Q: The target is a bacterial response regulator transcription factor, possibly a single domain of it.

Its sequence is: MDSNPVSNPRILVVLEDDSLFAILSYKLERQGFQVSRASDGIQALERMEQQYFELLLIDILIQKLDGFQVMREIQQREQVQEPGAMVVISAREDEDDILSAFRLGCVDYVTIPFSINVLIARLYNALKHVQHSPVRTG

The starting nanobody, numbered sequentially, is: QVQLVESGGGLVQSGDSLRLSCTASGRTSDIDAIGWYRQAPGKRRELVADIFGEDDTFYADSVKGRFTISRDNTKDTVYLQMNSLKPEDTAVYYCNALVLSTGTHYWGKGTQVTVSS

Co-folded model of the target and the binder:
């Protein structure tokens, strides 16, 4: 049994790319993550209304509500359980977009293309910012 | 660049089997995942099956246990064995290759699978 405060962290992955999600989900589950998916911005908010996630991994370029809109709605909607940490993963690499994401509270911004192993390392680093997480509730 | 050529589609009856094949050419060593999407009329294109890494696989819930993805020794040809076909499997099936280093998807032109009841 892992003695760390966050054992088997819950991650919500918000990506439209099915094949990228499949690879990420496989790798993350091997690392002990409990992976949930949303394929658009509205579904992402619905998932976060239903349960708490230690991590949100979210693309900006998603349908219905883009990633900026989702992050803004997290702050505004009382029924949404704010994730422990937010990491953006996106092909949008303009400085203004990156700065906007940080202003909205993300702790890291990973541009596409990326190394899967480096992304996983960055997610573990983001978990360090989730040090006040309560006893995990499944 | 990567080029994909599909074959094996057709018209079959419910309960029948079909095997699709997809041959990749060009810079195939860059491919991280290769597999099959499908698109039925009025529906969004959805991932059906993917193969990546050392023959690690993914299947959509709707096809688990009925479809099997595999590839040949060169890893340049990918097969989708489709058993116990149902009318809801009717779609255009597209081969797709994902190259993570560029974030690029390459698509075949698609092959029609029609399952009559």
């Amino acid at each position: 049994m892992d003695s760390n405060p966050v054992s088997n962290p819950r991650i919500l992955v918000v990506l439209e790319d099915d094949s990228l999600f499949a690879i990420l989900s496989y790798k993350l589950e091997r690392q002990g993550f409990q992976v949930s998916r949303a394929s658009d911005g509205i579904q992402a908010l619905e998932r976060m209304e239903q349960q708490y996630f230690e991590l949100l991994l979210i693309d900006i370029l998603i349908q219905k509500l883009d990633g900026f809109q989702v992050m803004r709605e997290i702050q505004q909607r009382e029924q949404v359980q704010e994730p422990g940490a937010m990491v953006v993963i996106s092909a949008r690499e303009d400085e203004d977009d990156i700065l906007s994401a940080f202003r909205l509270g993300c702790v890291d911004y990973v541009t596409i293309p990326f190394s899967i192993n480096v992304l996983i390392a960055r997610l573990y680093n983001a978990l360090k910012h989730v040090q006040h997480s309560p006893v995990r509730t499944g | 660049q990567v080029q994909l050529v599909e074959s094996g589609g057709g018209l079959v009856q419910s309960g029948d089997s079909l095997r699709l094949s997809c041959t990749a050419s060009g810079r195939t060593s860059d491919i991280d995942a290769i597999g099959w999407y499908r698109q039925a009329p009025g529906k969004r294109r959805e991932l059906v099956a993917d193969i990546f890494g050392e023959d690690d696989t993914f299947y959509a819930d709707s096809v688990k246990g009925r479809f099997t993805i595999s590839r040949d020794n060169t890893k340049d040809t990918v097969y989708l064995q489709m058993n116990s076909l149902k009318p809801e499997d009717t779609a255009v099936y597209y081969c797709n290759a994902l190259v993570l280093s560029t974030g690029t998807h390459y698509w075949g032109k698609g092959t029609q699978v029609t399952v009559s009841s």

A: Every structure and binding outcome here comes from prediction rather than measurement.

Q: If a variant with Ala33Thr and Ser101Asp were built, would it outbind the starting design?

A: Probably not; it is predicted to fall far short. The binder's Ala33, in CDR1, rests against target Ile23, while Ser101, in CDR3, grazes target Pro113. These mutations add bulk at one site and charge at the other. No reliable complex emerges, and this trial cannot separate their effects.

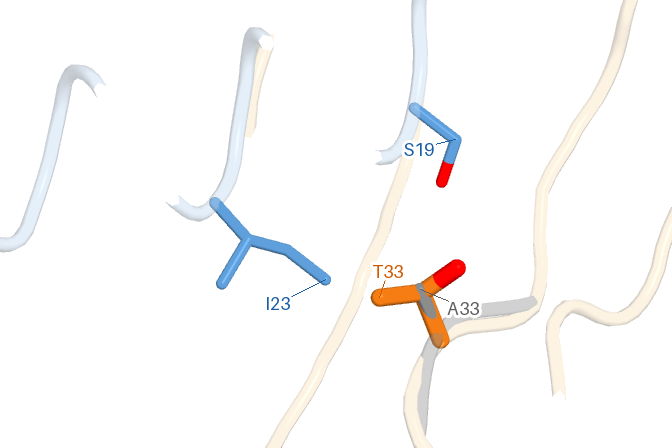
Ala33Thr overlaid on the earlier pose near Ser19 and Ile23, with the old side chain gray, the new one orange and target residues blue. In every panel, a dashed line is a polar contact in that particular model; the description keeps to bonds found in a majority of the models.

Q: What do Asp56Ser and Thr102Ile do to complex formation?

A: They are predicted to leave it about unchanged. Like the aspartate, Ser56 in CDR2 hydrogen-bonds to target Tyr26 and lies against it, so that contact seems not to need a charge. CDR3 residue 102 only brushes target Pro113 either way. The starting design stays.

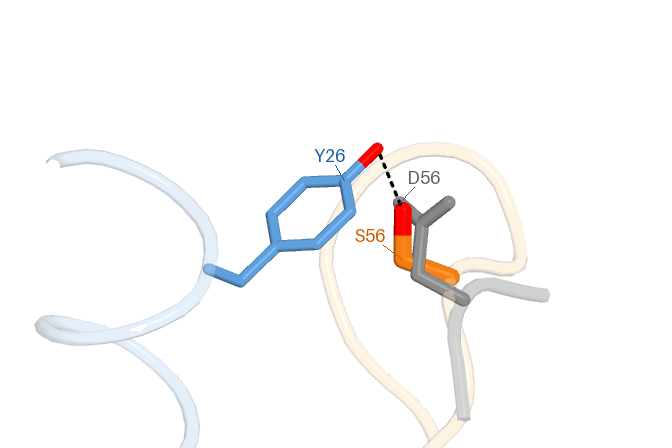
Asp56Ser beside target Tyr26.

Q: Is the version with Asp50Asn, Thr102Trp and His105Asp a better binder?

A: No, it is predicted to be much poorer, with no dependable pose. Originally, Asp50 in CDR2 hydrogen-bonds to target Ser19, and His105 in CDR3 to target Asp17. An aspartate at 105 could repel Asp17, but the altered partner for Ser19 or the bulky tryptophan near target Pro113 could also contribute.

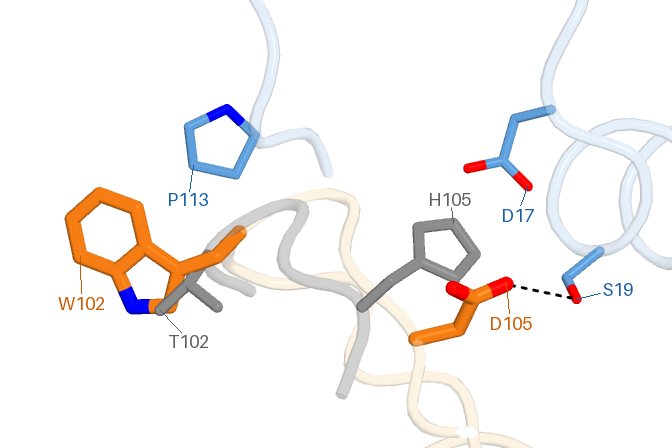
His105Asp and Thr102Trp with target Asp17, Ser19 and Pro113.

Q: Does the nanobody bind better with Ser101Asp alone?

A: No, far worse by prediction. This mutation is enough to leave the complex without a credible pose, so the first trial says little about Thr33. The serine's faint contact with target Pro113 does not explain so large a loss, though a carboxylate may be costly beside that nonpolar loop.

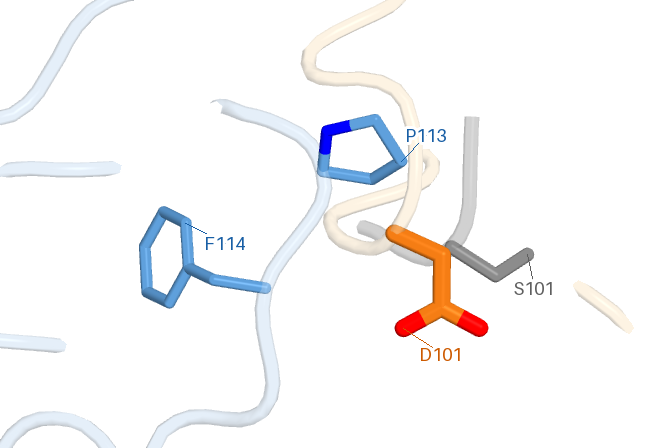
Ser101Asp overlaid on the earlier pose near target Pro113 and Phe114.

Q: Do Asp50Ser, Phe52Leu and Gly103Ser reduce binding?

A: Yes, a reduction is predicted, and the pose becomes uncertain. The binder's Phe52, in CDR2, lies across Ile23 and Tyr26 on a target helix, and leucine offers them less surface. However, serine also shortens the reach from 50 to target Ser19 and replaces a flexible CDR3 glycine near target Ile112 and Pro113, so the cause is unresolved.

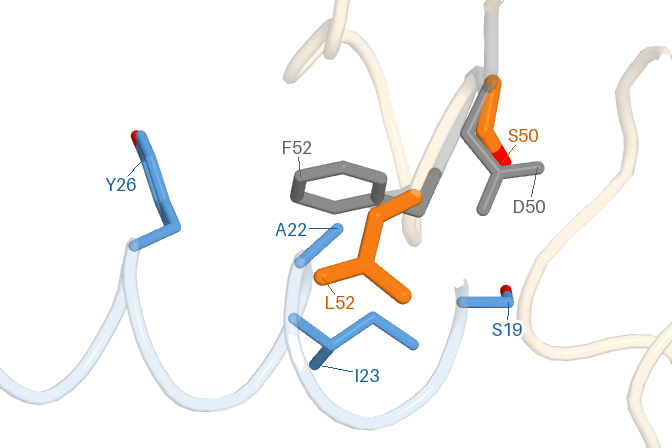
Phe52Leu and Asp50Ser overlaid on the earlier pose with target Ser19, Ala22, Ile23 and Tyr26.

Q: Would an Asp50Tyr variant beat the starting design?

A: Most likely, yes; it is predicted to bind better. Tyrosine keeps the hydrogen bond to target Ser19 and also presses against that residue. The binder's framework Tyr37 gains a further hydrogen bond to Ser19, while its Leu98 loses contact with target Leu20. The fuller hold on Ser19 plausibly outweighs that loss, and this becomes the best design so far.

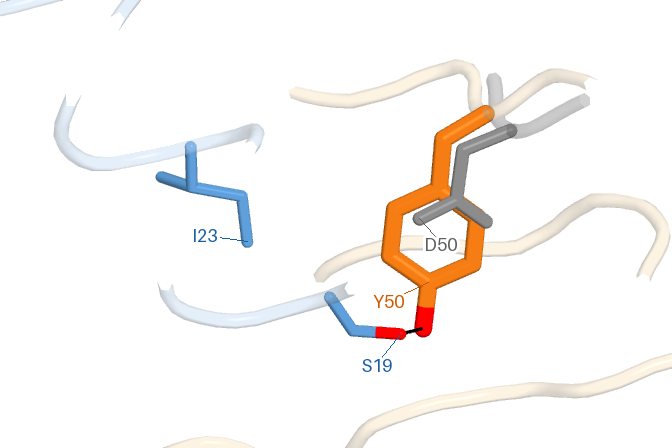
Asp50Tyr with target Ser19 and Ile23.

Q: How does Tyr50Phe then affect complex formation?

A: It is predicted to be strongly disfavoured. The ring still meets target Ser19, but the hydrogen bond goes with the hydroxyl, and the binder's Tyr37 no longer rests on target Asp18. A ring here apparently needs a polar group to offer the serine. Tyr50 stays.

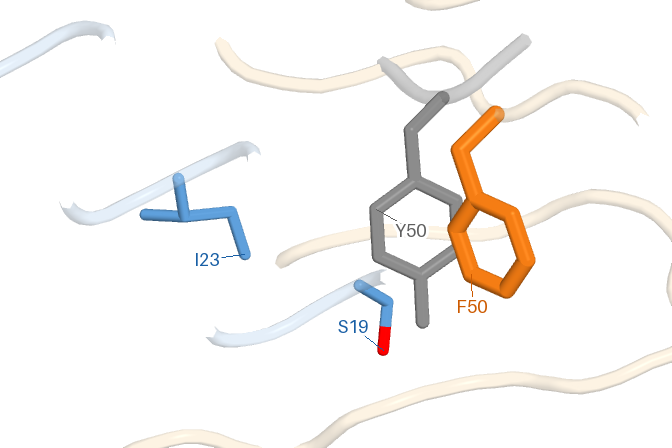
Tyr50Phe with target Ser19 and Ile23.

Q: Is the version with Phe52Leu and Leu100Pro better than the best design so far?

A: No, it is expected to bind far more poorly, and its placement is unreliable. Again the ring covering target Ile23 and Tyr26 is removed. Leu100, in CDR3, lightly touches target Leu20, Pro113, Phe114 and Ile116, and proline could bend the loop away from them. Either mutation might be responsible.

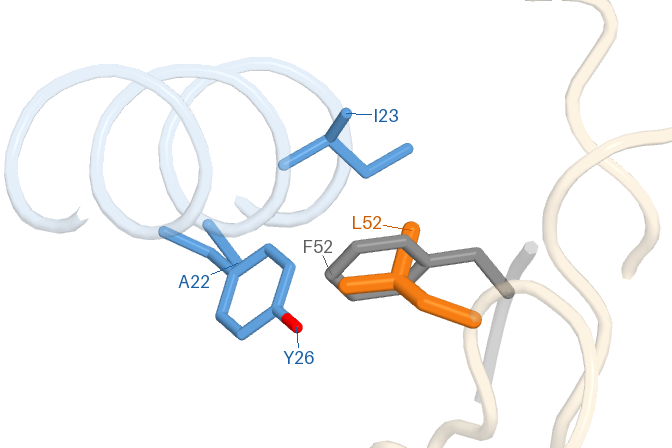
Phe52Leu with target Ala22, Ile23 and Tyr26.

Q: Does it bind better with Asp56Glu and Gly103Thr?

A: Yes, much better in the prediction. Glu56 still lies against target Tyr26, though here without the hydrogen bond. Where glycine skimmed target Pro113, Thr103 lightly reaches target Asp17, Leu20, Ile112 and Phe114. The binder's Ser101 also gains a backbone-to-backbone hydrogen bond with Phe114. A better seated CDR3 is a plausible explanation, although neither mutation is isolated. Both join Tyr50 in the best design so far.

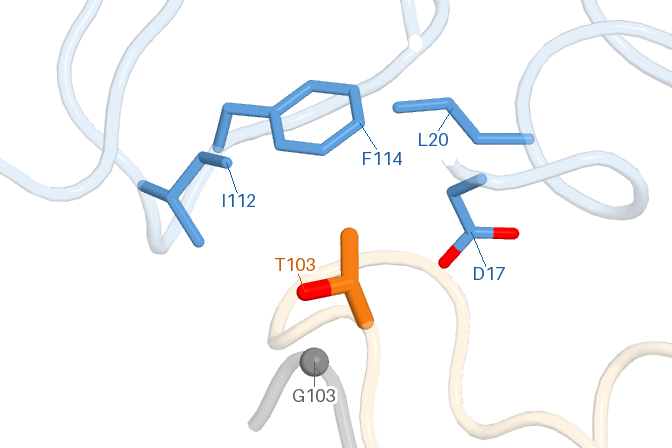
Gly103Thr with target Asp17, Leu20, Ile112 and Phe114.

Q: Do Ala33Ser, Phe58Tyr and Leu98Phe weaken binding?

A: No, predicted binding holds about level. Residue 33 still just touches target Ile23, and CDR2 residue 58 sits on target Ala22 with either ring. In CDR3, Phe98 spreads over target Ser19, Leu20 and Ile23, where leucine covers only Ser19. That extra contact brings no net gain, for reasons the contacts leave unclear, so none of these is adopted here.

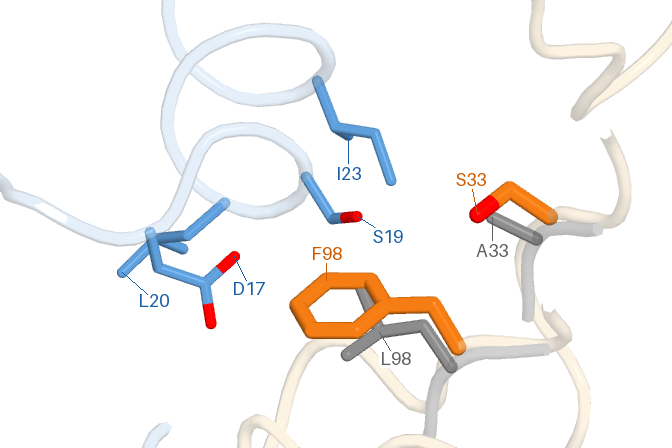
Leu98Phe and Ala33Ser with target Asp17, Ser19, Leu20 and Ile23.

Q: Would a variant with Phe52Asp, Leu98Asn and Ser101Val outdo the best design so far?

A: Probably not; it is predicted to fall well short, without a convincing pose. Aspartate puts a charge where a ring covered target Ile23 and Tyr26, and asparagine replaces the nonpolar contact with target Ser19. Branched valine might also disturb the backbone bond from 101 to target Phe114. Their separate costs are unknown.

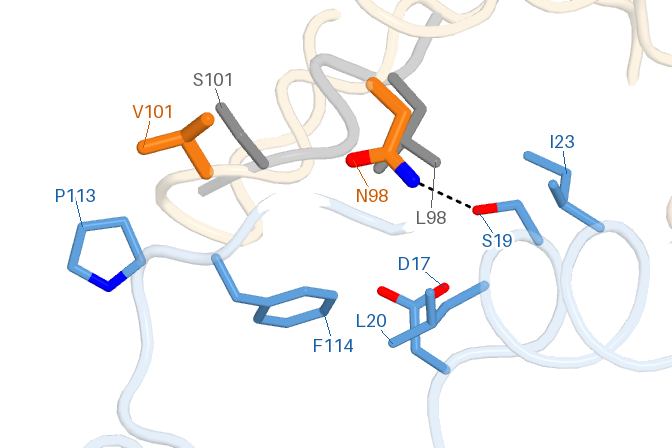
Ser101Val and Leu98Asn with target Asp17, Ser19, Leu20, Ile23, Pro113 and Phe114.

Q: What happens to complex formation with Ala33Ile, Asn96Thr and Thr103Leu?

A: It is predicted to be heavily disfavoured, and no trustworthy arrangement appears. All three original residues make light contacts: Ala33 with target Ile23, Asn96 in CDR3 with target Ser19, and Thr103 with target Asp17, Leu20, Ile112 and Phe114. Light contact need not mean spare room, and the larger residues at 33 and 103 may crowd the interface.

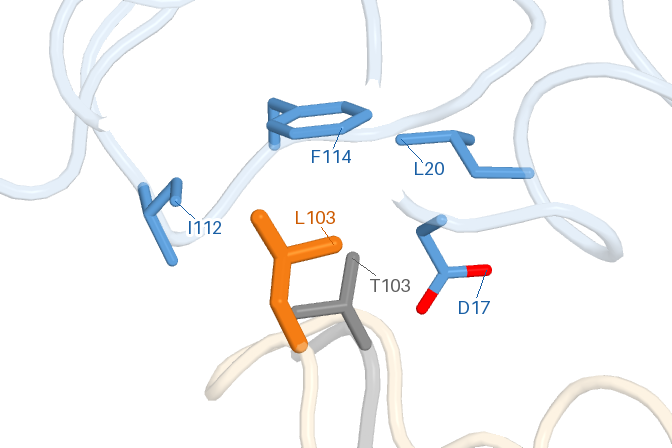
Thr103Leu with target Asp17, Leu20, Ile112 and Phe114.

Q: Is the His105Lys version a stronger binder?

A: No, it is computed to be much weaker. Lysine turns the hydrogen bond with target Asp17 into a salt bridge, and the binder's Thr103 gains contact with target Pro113, but Ser101 loses its backbone bond to target Phe114. The long side chain may pair its charge at the price of shifting CDR3. His105 stays.

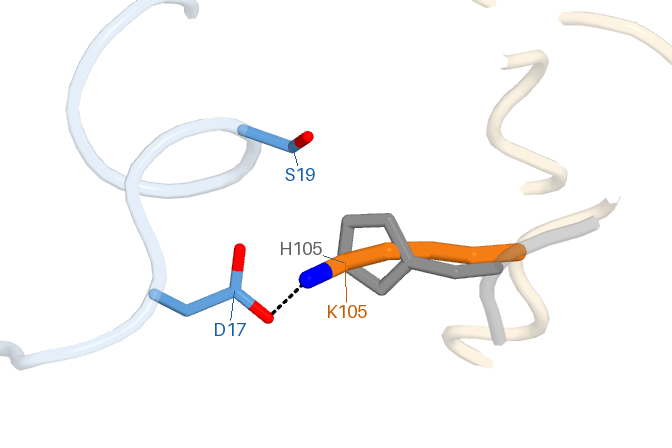
His105Lys with target Asp17 and Ser19.

Q: Does the nanobody bind better with Ala33Ser, Tyr50Asp and Leu98Phe?

A: Yes, better by prediction. Ser33 remains in light contact with target Ile23, and Phe98 again covers target Ser19, Leu20 and Ile23. Asp50 gives up tyrosine's hydrogen bond and merely brushes target Ser19 and Ala22, so that bond is not indispensable.

Ala33Ser and Leu98Phe previously came out level alongside Tyr50 and Tyr58. Perhaps Phe98 fits better with a smaller residue at 50, but position 58 differs too, so this is unproven. All three mutations enter the best design so far.

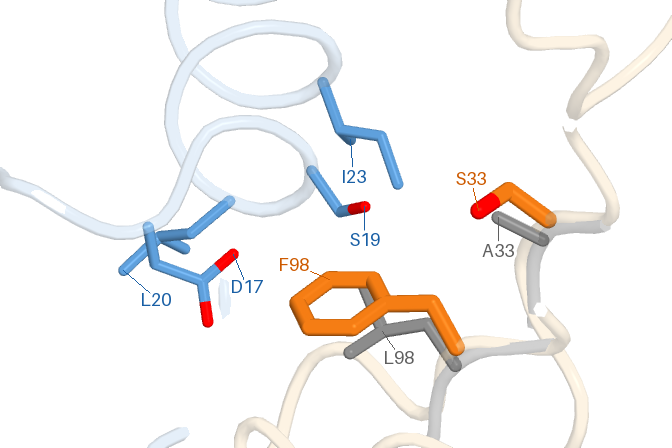
Leu98Phe and Ala33Ser with target Asp17, Ser19, Leu20 and Ile23.

Q: Does Glu56Tyr reduce binding?

A: No, it is predicted to hold. In the best design so far, Glu56 both lies against target Tyr26 and hydrogen-bonds to it, and tyrosine does the same. As with the earlier serine, this suggests that varied polar side chains can serve here. Glu56 is kept.

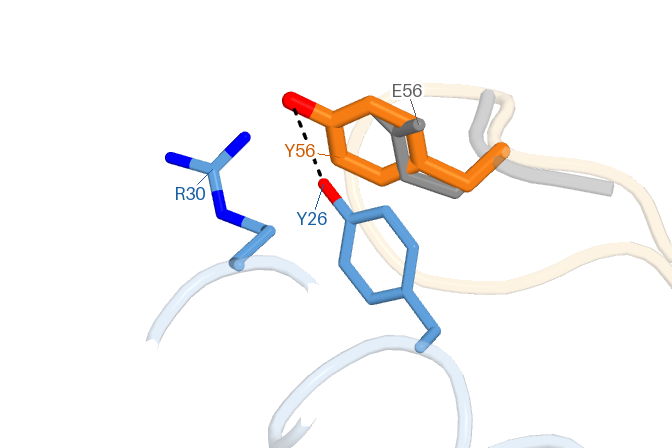
Glu56Tyr with target Tyr26 and Arg30.

Q: Would a His105Arg variant beat the best design so far?

A: Probably not; the prediction puts it far behind, with no settled pose. Arginine could in principle pair with target Asp17, histidine's hydrogen-bond partner. Like lysine, though, it may be too long to do so while leaving CDR3 in place.

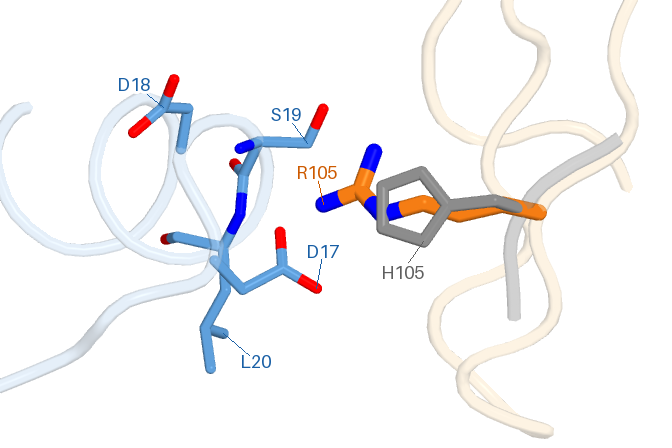
His105Arg overlaid on the earlier pose with target Asp17, Asp18, Ser19 and Leu20.

Q: And how does complex formation fare with Glu56Ile and His105Arg together?

A: It is predicted to be strongly disfavoured, again with an uncertain pose. Isoleucine cannot make glutamate's side-chain hydrogen bond to target Tyr26, and histidine's bond to target Asp17 is given up. Since His105Arg alone causes a large drop, little can be concluded about Ile56.

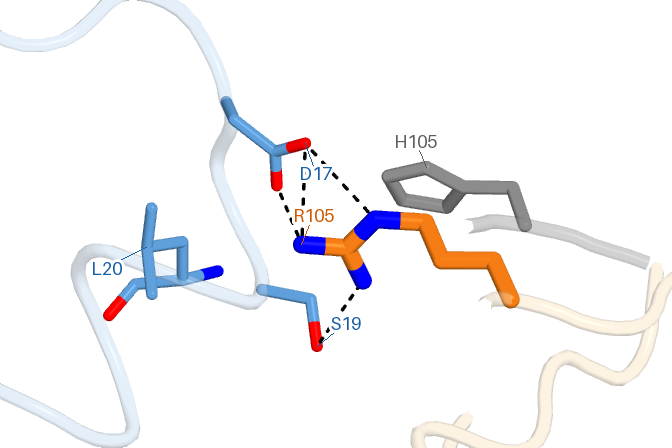
His105Arg with target Asp17, Ser19 and Leu20.

Q: Which design is best overall?

A: The one carrying Ala33Ser, Asp56Glu, Leu98Phe and Gly103Thr, with position 50 back at aspartate. Its modelled interface is confident, and it is predicted to bind far better than the start.

Its sequence is: QVQLVESGGGLVQSGDSLRLSCTASGRTSDIDSIGWYRQAPGKRRELVADIFGEDETFYADSVKGRFTISRDNTKDTVYLQMNSLKPEDTAVYYCNAFVLSTTTHYWGKGTQVTVSS

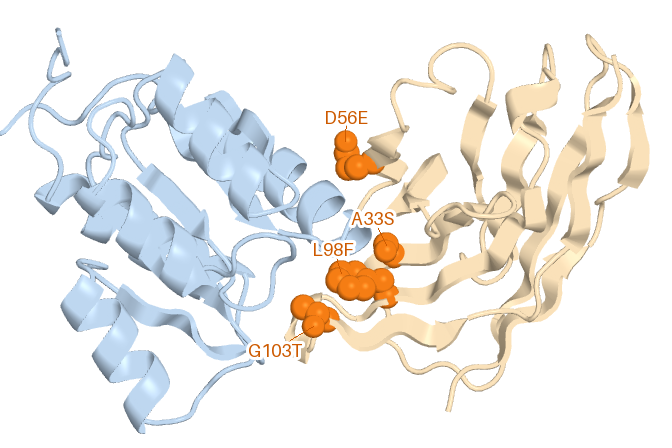
The final complex, with the target pale blue, the binder pale orange and side chains that differ from the start as orange spheres.

Q: What does this target want from a binder?

A: The predictions favour nonpolar cover for its helix, edged by hydrogen bonds. The binder's Phe52 covers target Ile23 and Tyr26, Phe58 meets Ala22, and Phe98 spans Ser19, Leu20 and Ile23. Framework Tyr37 and Leu47 hold target Asp18, Leu47 through a backbone hydrogen bond, and Tyr37 also hydrogen-bonds to Ser19.

In CDR3, they favour Leu100 against target Ile23, Phe114 and Ile116, Ser101 bonded through its backbone to Phe114, modestly sized Thr103 against Leu20 and Ile112, and compact His105 bonded to Asp17. Position 56 accepts several polar partners for target Tyr26. Position 33 is small in every leading design, while the choice between tyrosine and aspartate at 50 seems to depend on its neighbours.

The clearest things to avoid are aspartate at 101, lysine or arginine at 105, and phenylalanine in place of Tyr50. Replacing Phe52, putting proline at 100 or leucine at 103 also looks risky, though these appear only alongside other mutations. An added contact, even a salt bridge, is not enough for better predicted binding if the surrounding fit suffers.